# Designing a minibinder for a Marinitoga FlgN family protein

The target is a FlgN family protein from Marinitoga, and the sequence shown may be just one domain of it. The binding site is mostly helical, with a short stretch of loop. The binder has 65 residues and forms two helices.

Target sequence: MPDINIKQIIHEELNILVDLFYFMEKLKNGILNNEDVKSLNYHLSKISEKSLELSKLEKQRIRIFEETSKMYNLKNTLNAFIDFFSKTDREVSDELKKMSEILLDISSTNETLKELLKTKLEYNDILIKLYKEPNNIPVYNKNGGYKNLIPNSGANWQG

Starting binder: MSSNGDFSLEDVLEILIEIRETIIEALEVNGPDDENPEEVEERIRELEEGREELREFLRRRRRRR

This is the structural model for those sequences.
Amino acid sequence: MPDINIKQIIHEELNILVDLFYFMEKLKNGILNNEDVKSLNYHLSKISEKSLELSKLEKQRIRIFEETSKMYNLKNTLNAFIDFFSKTDREVSDELKKMSEILLDISSTNETLKELLKTKLEYNDILIKLYKEPNNIPVYNKNGGYKNLIPNSGANWQG
Amino acid sequence: MSSNGDFSLEDVLEILIEIRETIIEALEVNGPDDENPEEVEERIRELEEGREELREFLRRRRRRR
Repeated sequence: MPDINIKQIIHEELNILVDLFYFMEKLKNGILNNEDVKSLNYHLSKISEKSLELSKLEKQRIRIFEETSKMYNLKNTLNAFIDFFSKTDREVSDELKKMSEILLDISSTNETLKELLKTKLEYNDILIKLYKEPNNIPVYNKNGGYKNLIPNSGANWQG
Repeated sequence: MSSNGDFSLEDVLEILIEIRETIIEALEVNGPDDENPEEVEERIRELEEGREELREFLRRRRRRR
């Protein structure tokens, strides 16, 4: 019964990680290909959805793995559990190996996304600096946590 | 290749936190949707709440030791 719970959680988590990676790649390619706001928002929505599902499973897996590690005196790492299950349940061991591999891919894609977003943000910032017309500045500059791109002293512009 | 790839239980949660930070940045850069302008703000709030939940979970585990 505990072994079935672990196997189901690992299997579900791997499937969610595969979906998460797929949509992260879609977002990356969407940014590179200048897809429109709606298309990018769709990818972001799916990534957010999968991230929330994954977080719930990770909390369960961590608790189960901690109990198992105490029972069998294992390190709390994926490799320790891969080795443990290689002897007791090879299917679980193989899925944990795939999980470790896809986590590396996800982490790498996330780093690429961070770089792409920095470039896109810098480009947008350049465009805003080229537009120095205060009446054309969106209300978001006044209401959001947006940094001051144009030094306006006082309330010269009435809105 | 032997130096990386051994993920602790906490490492996976930290990756999830980093992904949520990336998604928040992407939503901010991408901007509002004309049809549903409040959707971006709601999404960001949801992501921030989830990120803080994971951070709190990690903090509680570290306090036990």

Every structure and outcome here is computed, and none has been confirmed by experiment. Each variant is built on the current lead, the best design so far, and compared with it. Substitutions always refer to the binder.

## 1. D6N and I23T

How do D6N and I23T affect complex formation with the target?

Prediction: Complex formation is favoured, and this variant becomes the current lead.

In the binder's opening loop, Asn6 keeps aspartate's contacts with target Thr77 and Asn79 and adds a hydrogen bond to Asn79, as an amide can. In helix 1, the smaller Thr23 only grazes target Leu44 and Ile47, where isoleucine packs. Neither substitution can be credited alone.

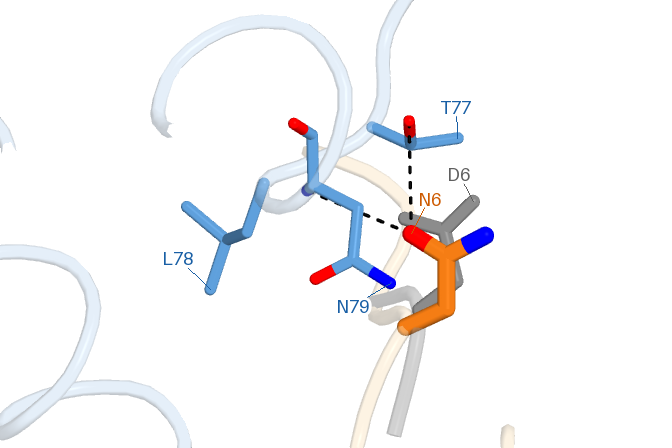
D6N beside target Thr77, Leu78 and Asn79, with the old side chain gray, the new one orange and target residues blue. In every panel, a dashed line is a polar contact in that particular model; the text follows the consensus of the predictions, so the two can differ.

## 2. M1N, I19F and R20S

Which binds more tightly, the M1N/I19F/R20S variant or the current lead?

Prediction: The current lead, by far.

The variant has no reliable pose. In the lead, Met1 hardly participates, but Ile19 packs against target Met24 and Ile106, and Arg20 hydrogen-bonds to target Ser51 and Ser55. Phenylalanine may be too bulky, and serine too short.

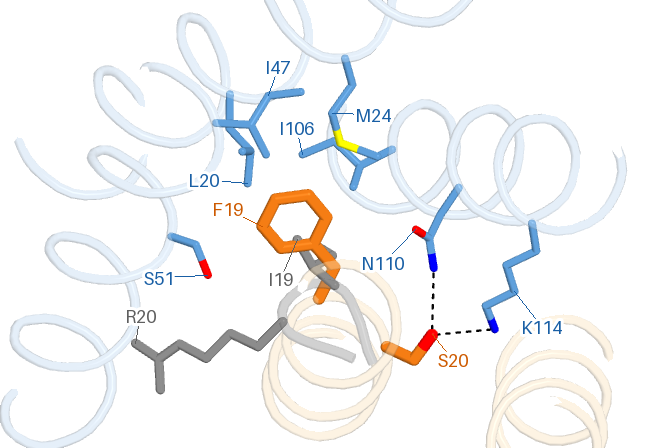
I19F and R20S near target Met24, Ser51 and Ile106.

## 3. A26S, V40I and E46A

If a binder differs from the current lead only by A26S, V40I and E46A, how does its affinity compare?

Prediction: Its affinity is lower.

Ala26 in helix 1 packs against target Leu44 and Leu117, while serine keeps only Leu44. A hydroxyl may suit this nonpolar patch poorly. In helix 2, Ile40 packs on target Asn41, and Ala46 loses a faint contact with target Leu52.

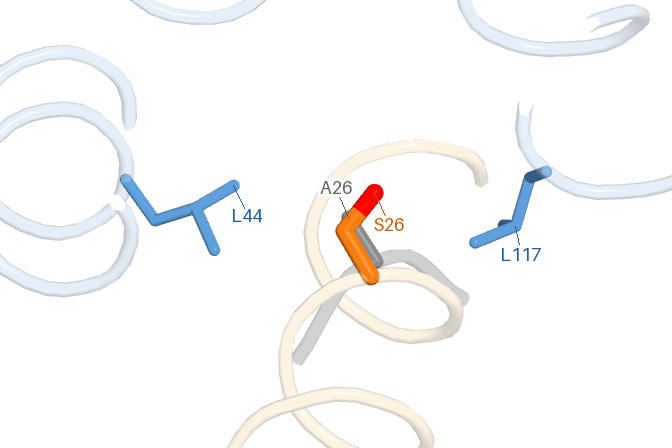
A26S with target Leu44 and Leu117.

## 4. F57K and R61K

What do F57K and R61K do to complex formation?

Prediction: Complex formation is disfavoured.

In helix 2, Lys61 preserves the salt bridge to target Glu66. Lys57 gives up phenylalanine's packing on target Lys59 and may be repelled by that like charge. Binder Val12 and Leu13 also lose some packing.

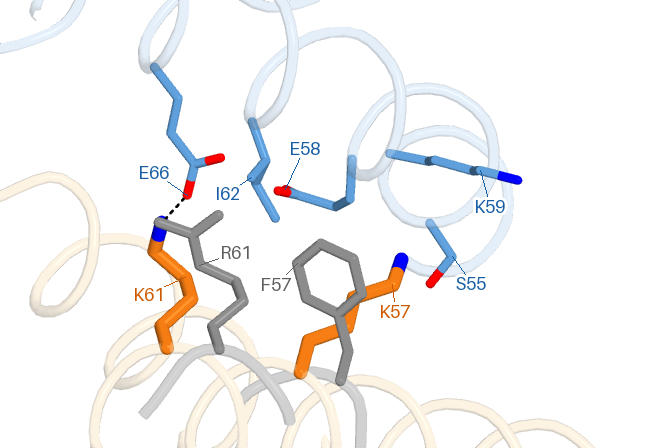
F57K and R61K near target Lys59, Ile62 and Glu66.

## 5. E25Q and L27P

Does the E25Q/L27P variant or the current lead bind more tightly?

Prediction: The current lead, by a wide margin.

Glu25 packs on target Leu117 and Leu27 on target Leu44. Neither replacement holds a contact, and the pose shifts. Proline lacks the backbone NH that a helix needs, so distortion of helix 1 is a plausible cause.

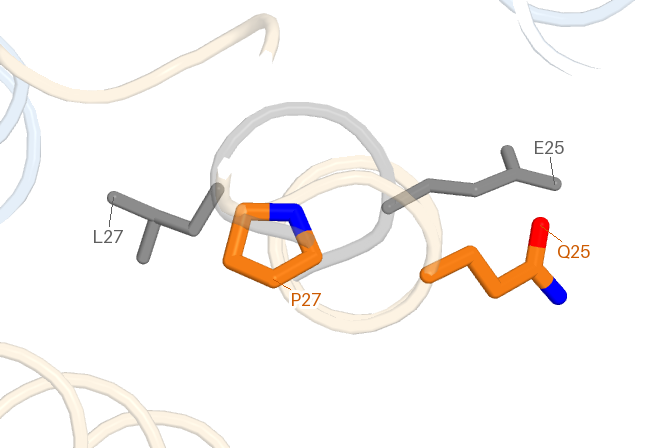
L27P and E25Q, with the old binder laid onto the new pose and no target residue close enough to draw.

## 6. N30Y and R61V

Imagine the current lead with N30Y and R61V. How does its affinity compare?

Prediction: Affinity is roughly unchanged, so the lead stays.

At the end of helix 1, Tyr30 trades hydrogen bonds with target Val37 and Asn41 for packing on target Ile31, while still touching Leu40. Val61 loses the salt bridge to target Glu66. Neither polar interaction seems essential, though new contacts may compensate.

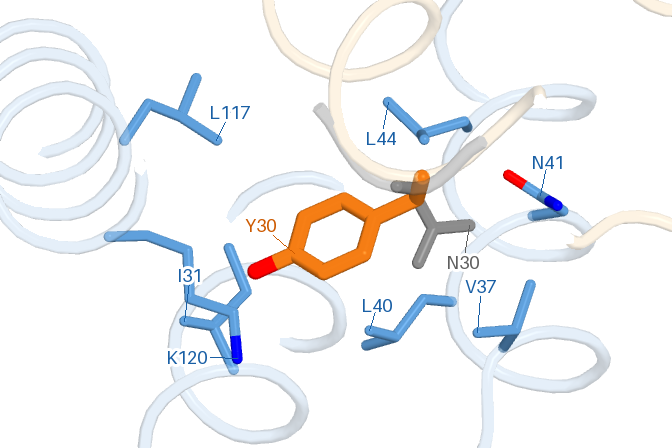
N30Y among target Ile31, Val37, Leu40 and Asn41.

## 7. L9V and L13H

How does complex formation respond to L9V and L13H?

Prediction: It is strongly disfavoured.

Early in helix 1, Val9 keeps the backbone hydrogen bond to target Asn76 but packs on target Phe81 instead of Phe65. His13 retains target Ile62 and loses Glu58. A polar ring may fit poorly where leucine lies, although this pair cannot separate the causes.

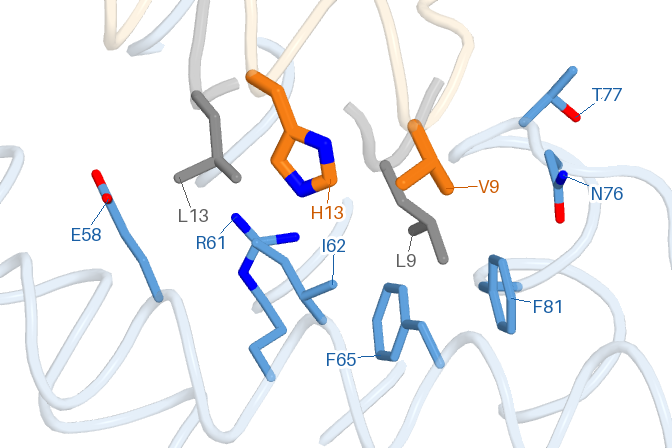
L9V and L13H near target Glu58, Ile62, Phe65, Asn76 and Phe81.

## 8. S8A, R43N and E53Q

Which binds more tightly, the S8A/R43N/E53Q variant or the current lead?

Prediction: Neither; they look equivalent, and the lead stays.

Ala8, like serine, only brushes the target's loop. In helix 2, Asn43 replaces packing on target Ser45 and Ser48 with a hydrogen bond to Ser48. Gln53 drops the salt bridge to target Lys59, which appears dispensable.

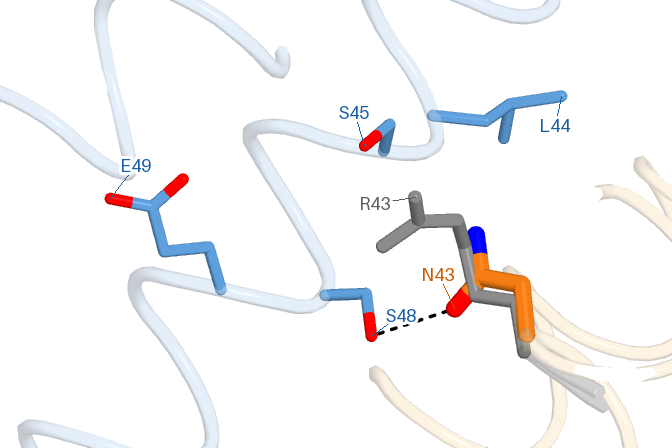
R43N beside target Ser45 and Ser48.

## 9. E18R and E46D

With only E18R and E46D added, how does affinity compare?

Prediction: It is comparable, and neither substitution is kept.

Arg18 in helix 1 removes a like-charge pairing with target Glu111 and makes a backbone hydrogen bond to target Asn110. Asp46, like glutamate, scarcely reaches target Leu52. The apparent repulsion may cost little.

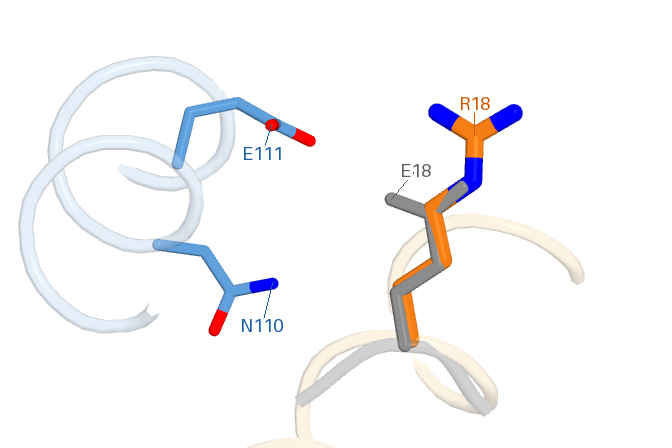
E18R beside target Asn110 and Glu111.

## 10. G5T and L27F

What effect do G5T and L27F have on complex formation?

Prediction: It is essentially unaffected, so the lead stays.

In the opening loop, Thr5 exchanges a backbone hydrogen bond to target Ser100 for packing on target Leu104. Phe27 keeps target Leu44 and adds Asn41, suggesting room for a larger nonpolar side chain.

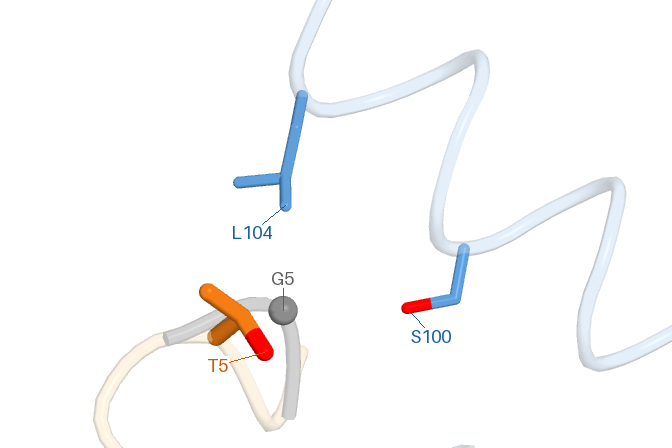
G5T near target Ser100 and Leu104.

## 11. R43G and L47M

Is the R43G/L47M variant or the current lead the tighter binder?

Prediction: The current lead.

Met47 packs on target Ser48 just as leucine does, but Gly43 loses arginine's contacts with target Ser45 and Ser48. Since asparagine is tolerated here in variant 8, the cost may come from having no side chain, or from glycine loosening helix 2.

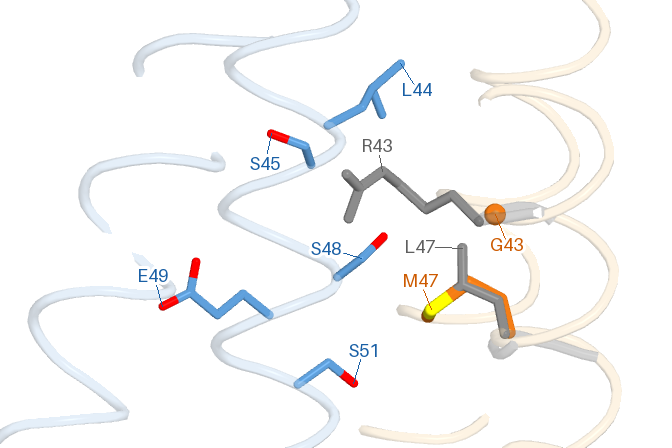
R43G and L47M facing target Ser45 and Ser48.

## 12. L16M and E35D

Suppose the current lead carries L16M and E35D. How does its affinity change?

Prediction: Hardly at all, and the lead stays.

In helix 1, flexible Met16 replaces packing on target Leu54 with several glancing contacts. Between the helices, Asp35 is shorter than glutamate but keeps the salt bridge to target Lys38.

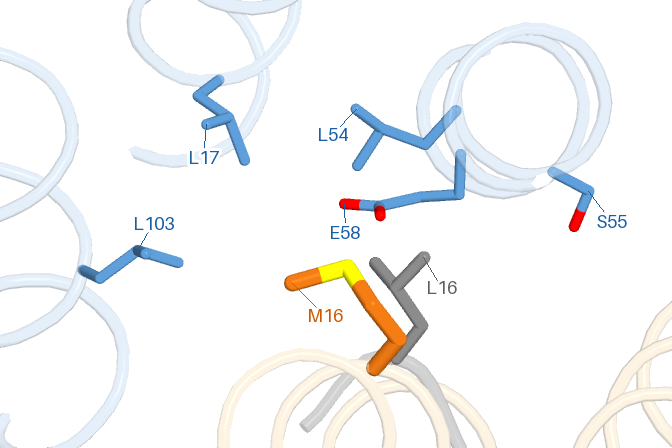
L16M among target Leu17, Leu54, Glu58 and Leu103.

## 13. N6L and E18L

Do N6L and E18L alter complex formation?

Prediction: Not appreciably, so the lead stays.

Leu6 gives up the hydrogen bonds to target Thr77 and Asn79 and packs on target Leu104. Leu18 removes the like charge near target Glu111 and only skims Asn110. The hydrogen bonds at position 6 therefore seem replaceable.

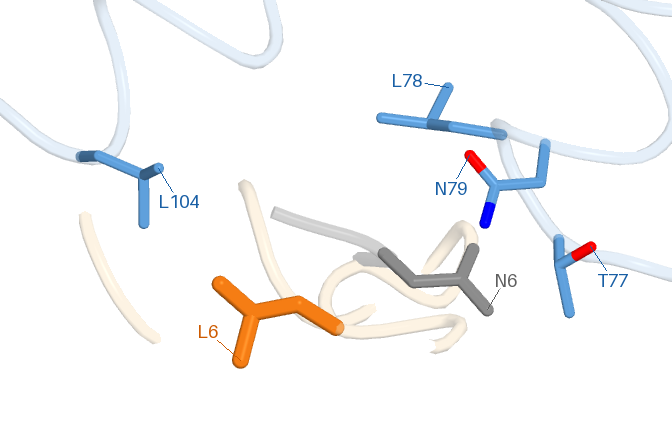
N6L with target Thr77, Asn79 and Leu104.

## 14. F7L, I19V and F57E

Which binds more tightly, the F7L/I19V/F57E variant or the current lead?

Prediction: The variant, which becomes the current lead with all three substitutions.

Leu7 loses target Ser100 but keeps the backbone hydrogen bond to target Leu78 and packing on Leu78, Leu103 and Leu104. Val19 retains target Met24, exchanging Ile106 for Leu20 and Asn110. Glu57 packs on target Ile62 instead of Lys59, despite the like charge of target Glu66 nearby.

Binder Arg20 also gains a salt bridge to target Glu58. Smaller side chains may let helix 1 settle better, but no substitution is isolated.

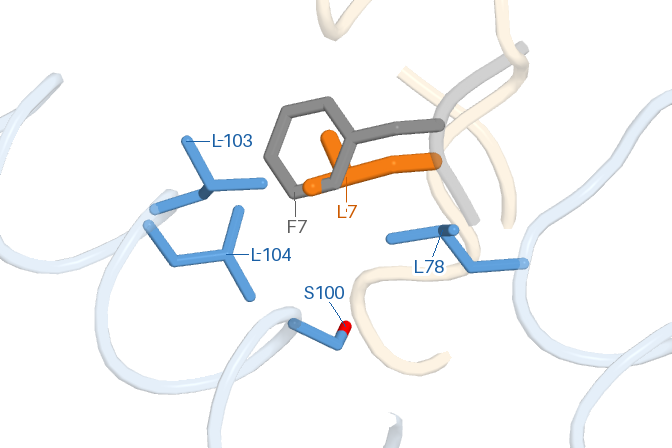
F7L against target Leu78, Ser100, Leu103 and Leu104.

## 15. L9A and R64K

If only L9A and R64K are introduced, how does affinity compare?

Prediction: It is about the same, and the lead stays.

Ala9 loses packing on target Phe65 and Asn76 but keeps the backbone hydrogen bond to Asn76. In the tail, Lys64 approaches the like charge of target Lys70, where arginine has no lasting contact. Tolerance of alanine points toward His13 as the problem in variant 7, though the leads differ.

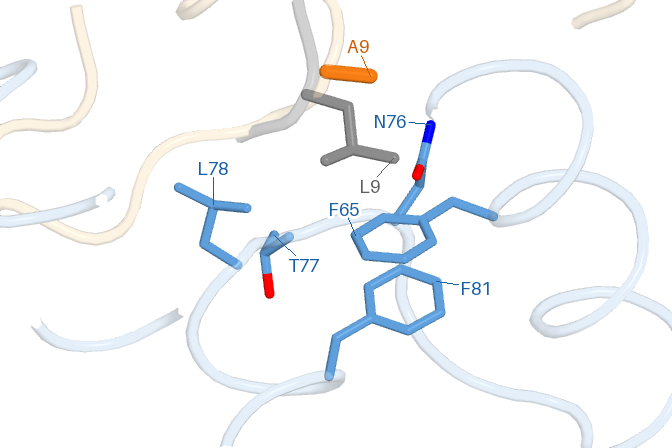
L9A near target Phe65, Asn76 and Phe81.

## 16. N6Y and E35D

How do N6Y and E35D influence complex formation?

Prediction: It is about as favourable as before, and the lead stays.

Tyr6 packs on target Asn79 but loses the hydrogen bond to it and the contact with target Thr77. Asp35 again pairs with target Lys38. Position 6 appears to accept varied chemistry.

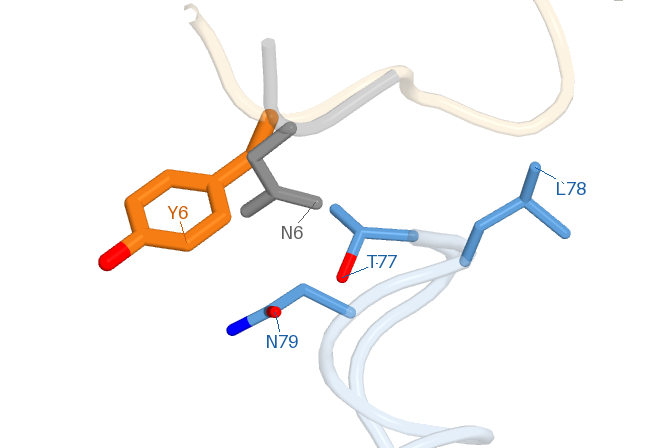
N6Y beside target Thr77, Leu78 and Asn79.

## 17. I15Y, A26V and V29L

Which binds more tightly, the I15Y/A26V/V29L variant or the current lead?

Prediction: The current lead, by a large margin.

The variant finds no dependable pose. In the lead, Ile15 packs on target Leu103 and Ser107, Ala26 on target Leu44 and Leu117, and Val29 on target Lys120 and Leu121. Enlarging all three may overcrowd this face of helix 1.

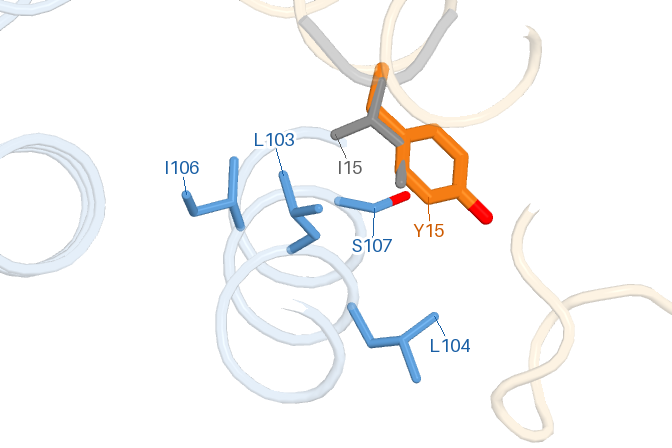
I15Y near target Leu103 and Ser107.

## What this target wants

The best design is variant 14, carrying D6N, F7L, I19V, I23T and F57E. It is predicted to bind far better than the starting binder, with a confidently modelled interface.

Final binder: MSSNGNLSLEDVLEILIEVRETTIEALEVNGPDDENPEEVEERIRELEEGREELREELRRRRRRR

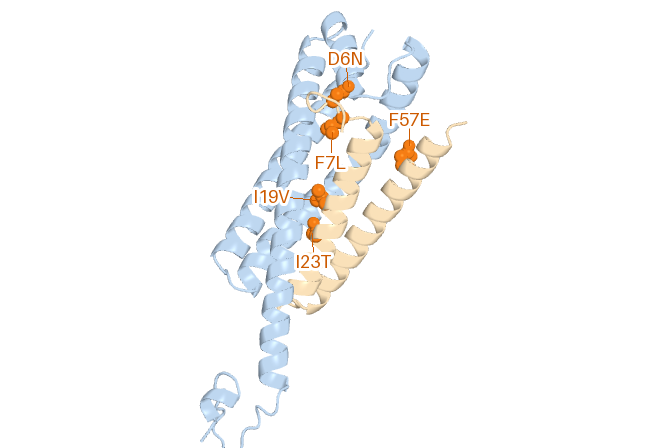
The final complex, with the target pale blue, the binder pale orange and side chains that differ from the start as orange spheres.

The predictions favour an interface carried by helix 1 and the loop before it, with binder Leu7 and Leu9 making backbone hydrogen bonds to target Leu78 and Asn76. They favour aliphatic side chains at binder positions 7, 12, 13 and 15, compact ones at 19 and 29, alanine at 26 and a nonpolar residue at 27. Binder Arg20 supplies a long, charged reach to target Ser51, Ser55 and Glu58. Positions 6 and 18 and the salt bridges of helix 2 look more forgiving.

The predictions argue against added bulk at binder positions 15, 19, 26 and 29, a short side chain at 20, polar residues at 13 and 26, lysine at 57, and proline or glycine within the helices. Each warning comes from substitutions made together, so the individual causes remain inferences.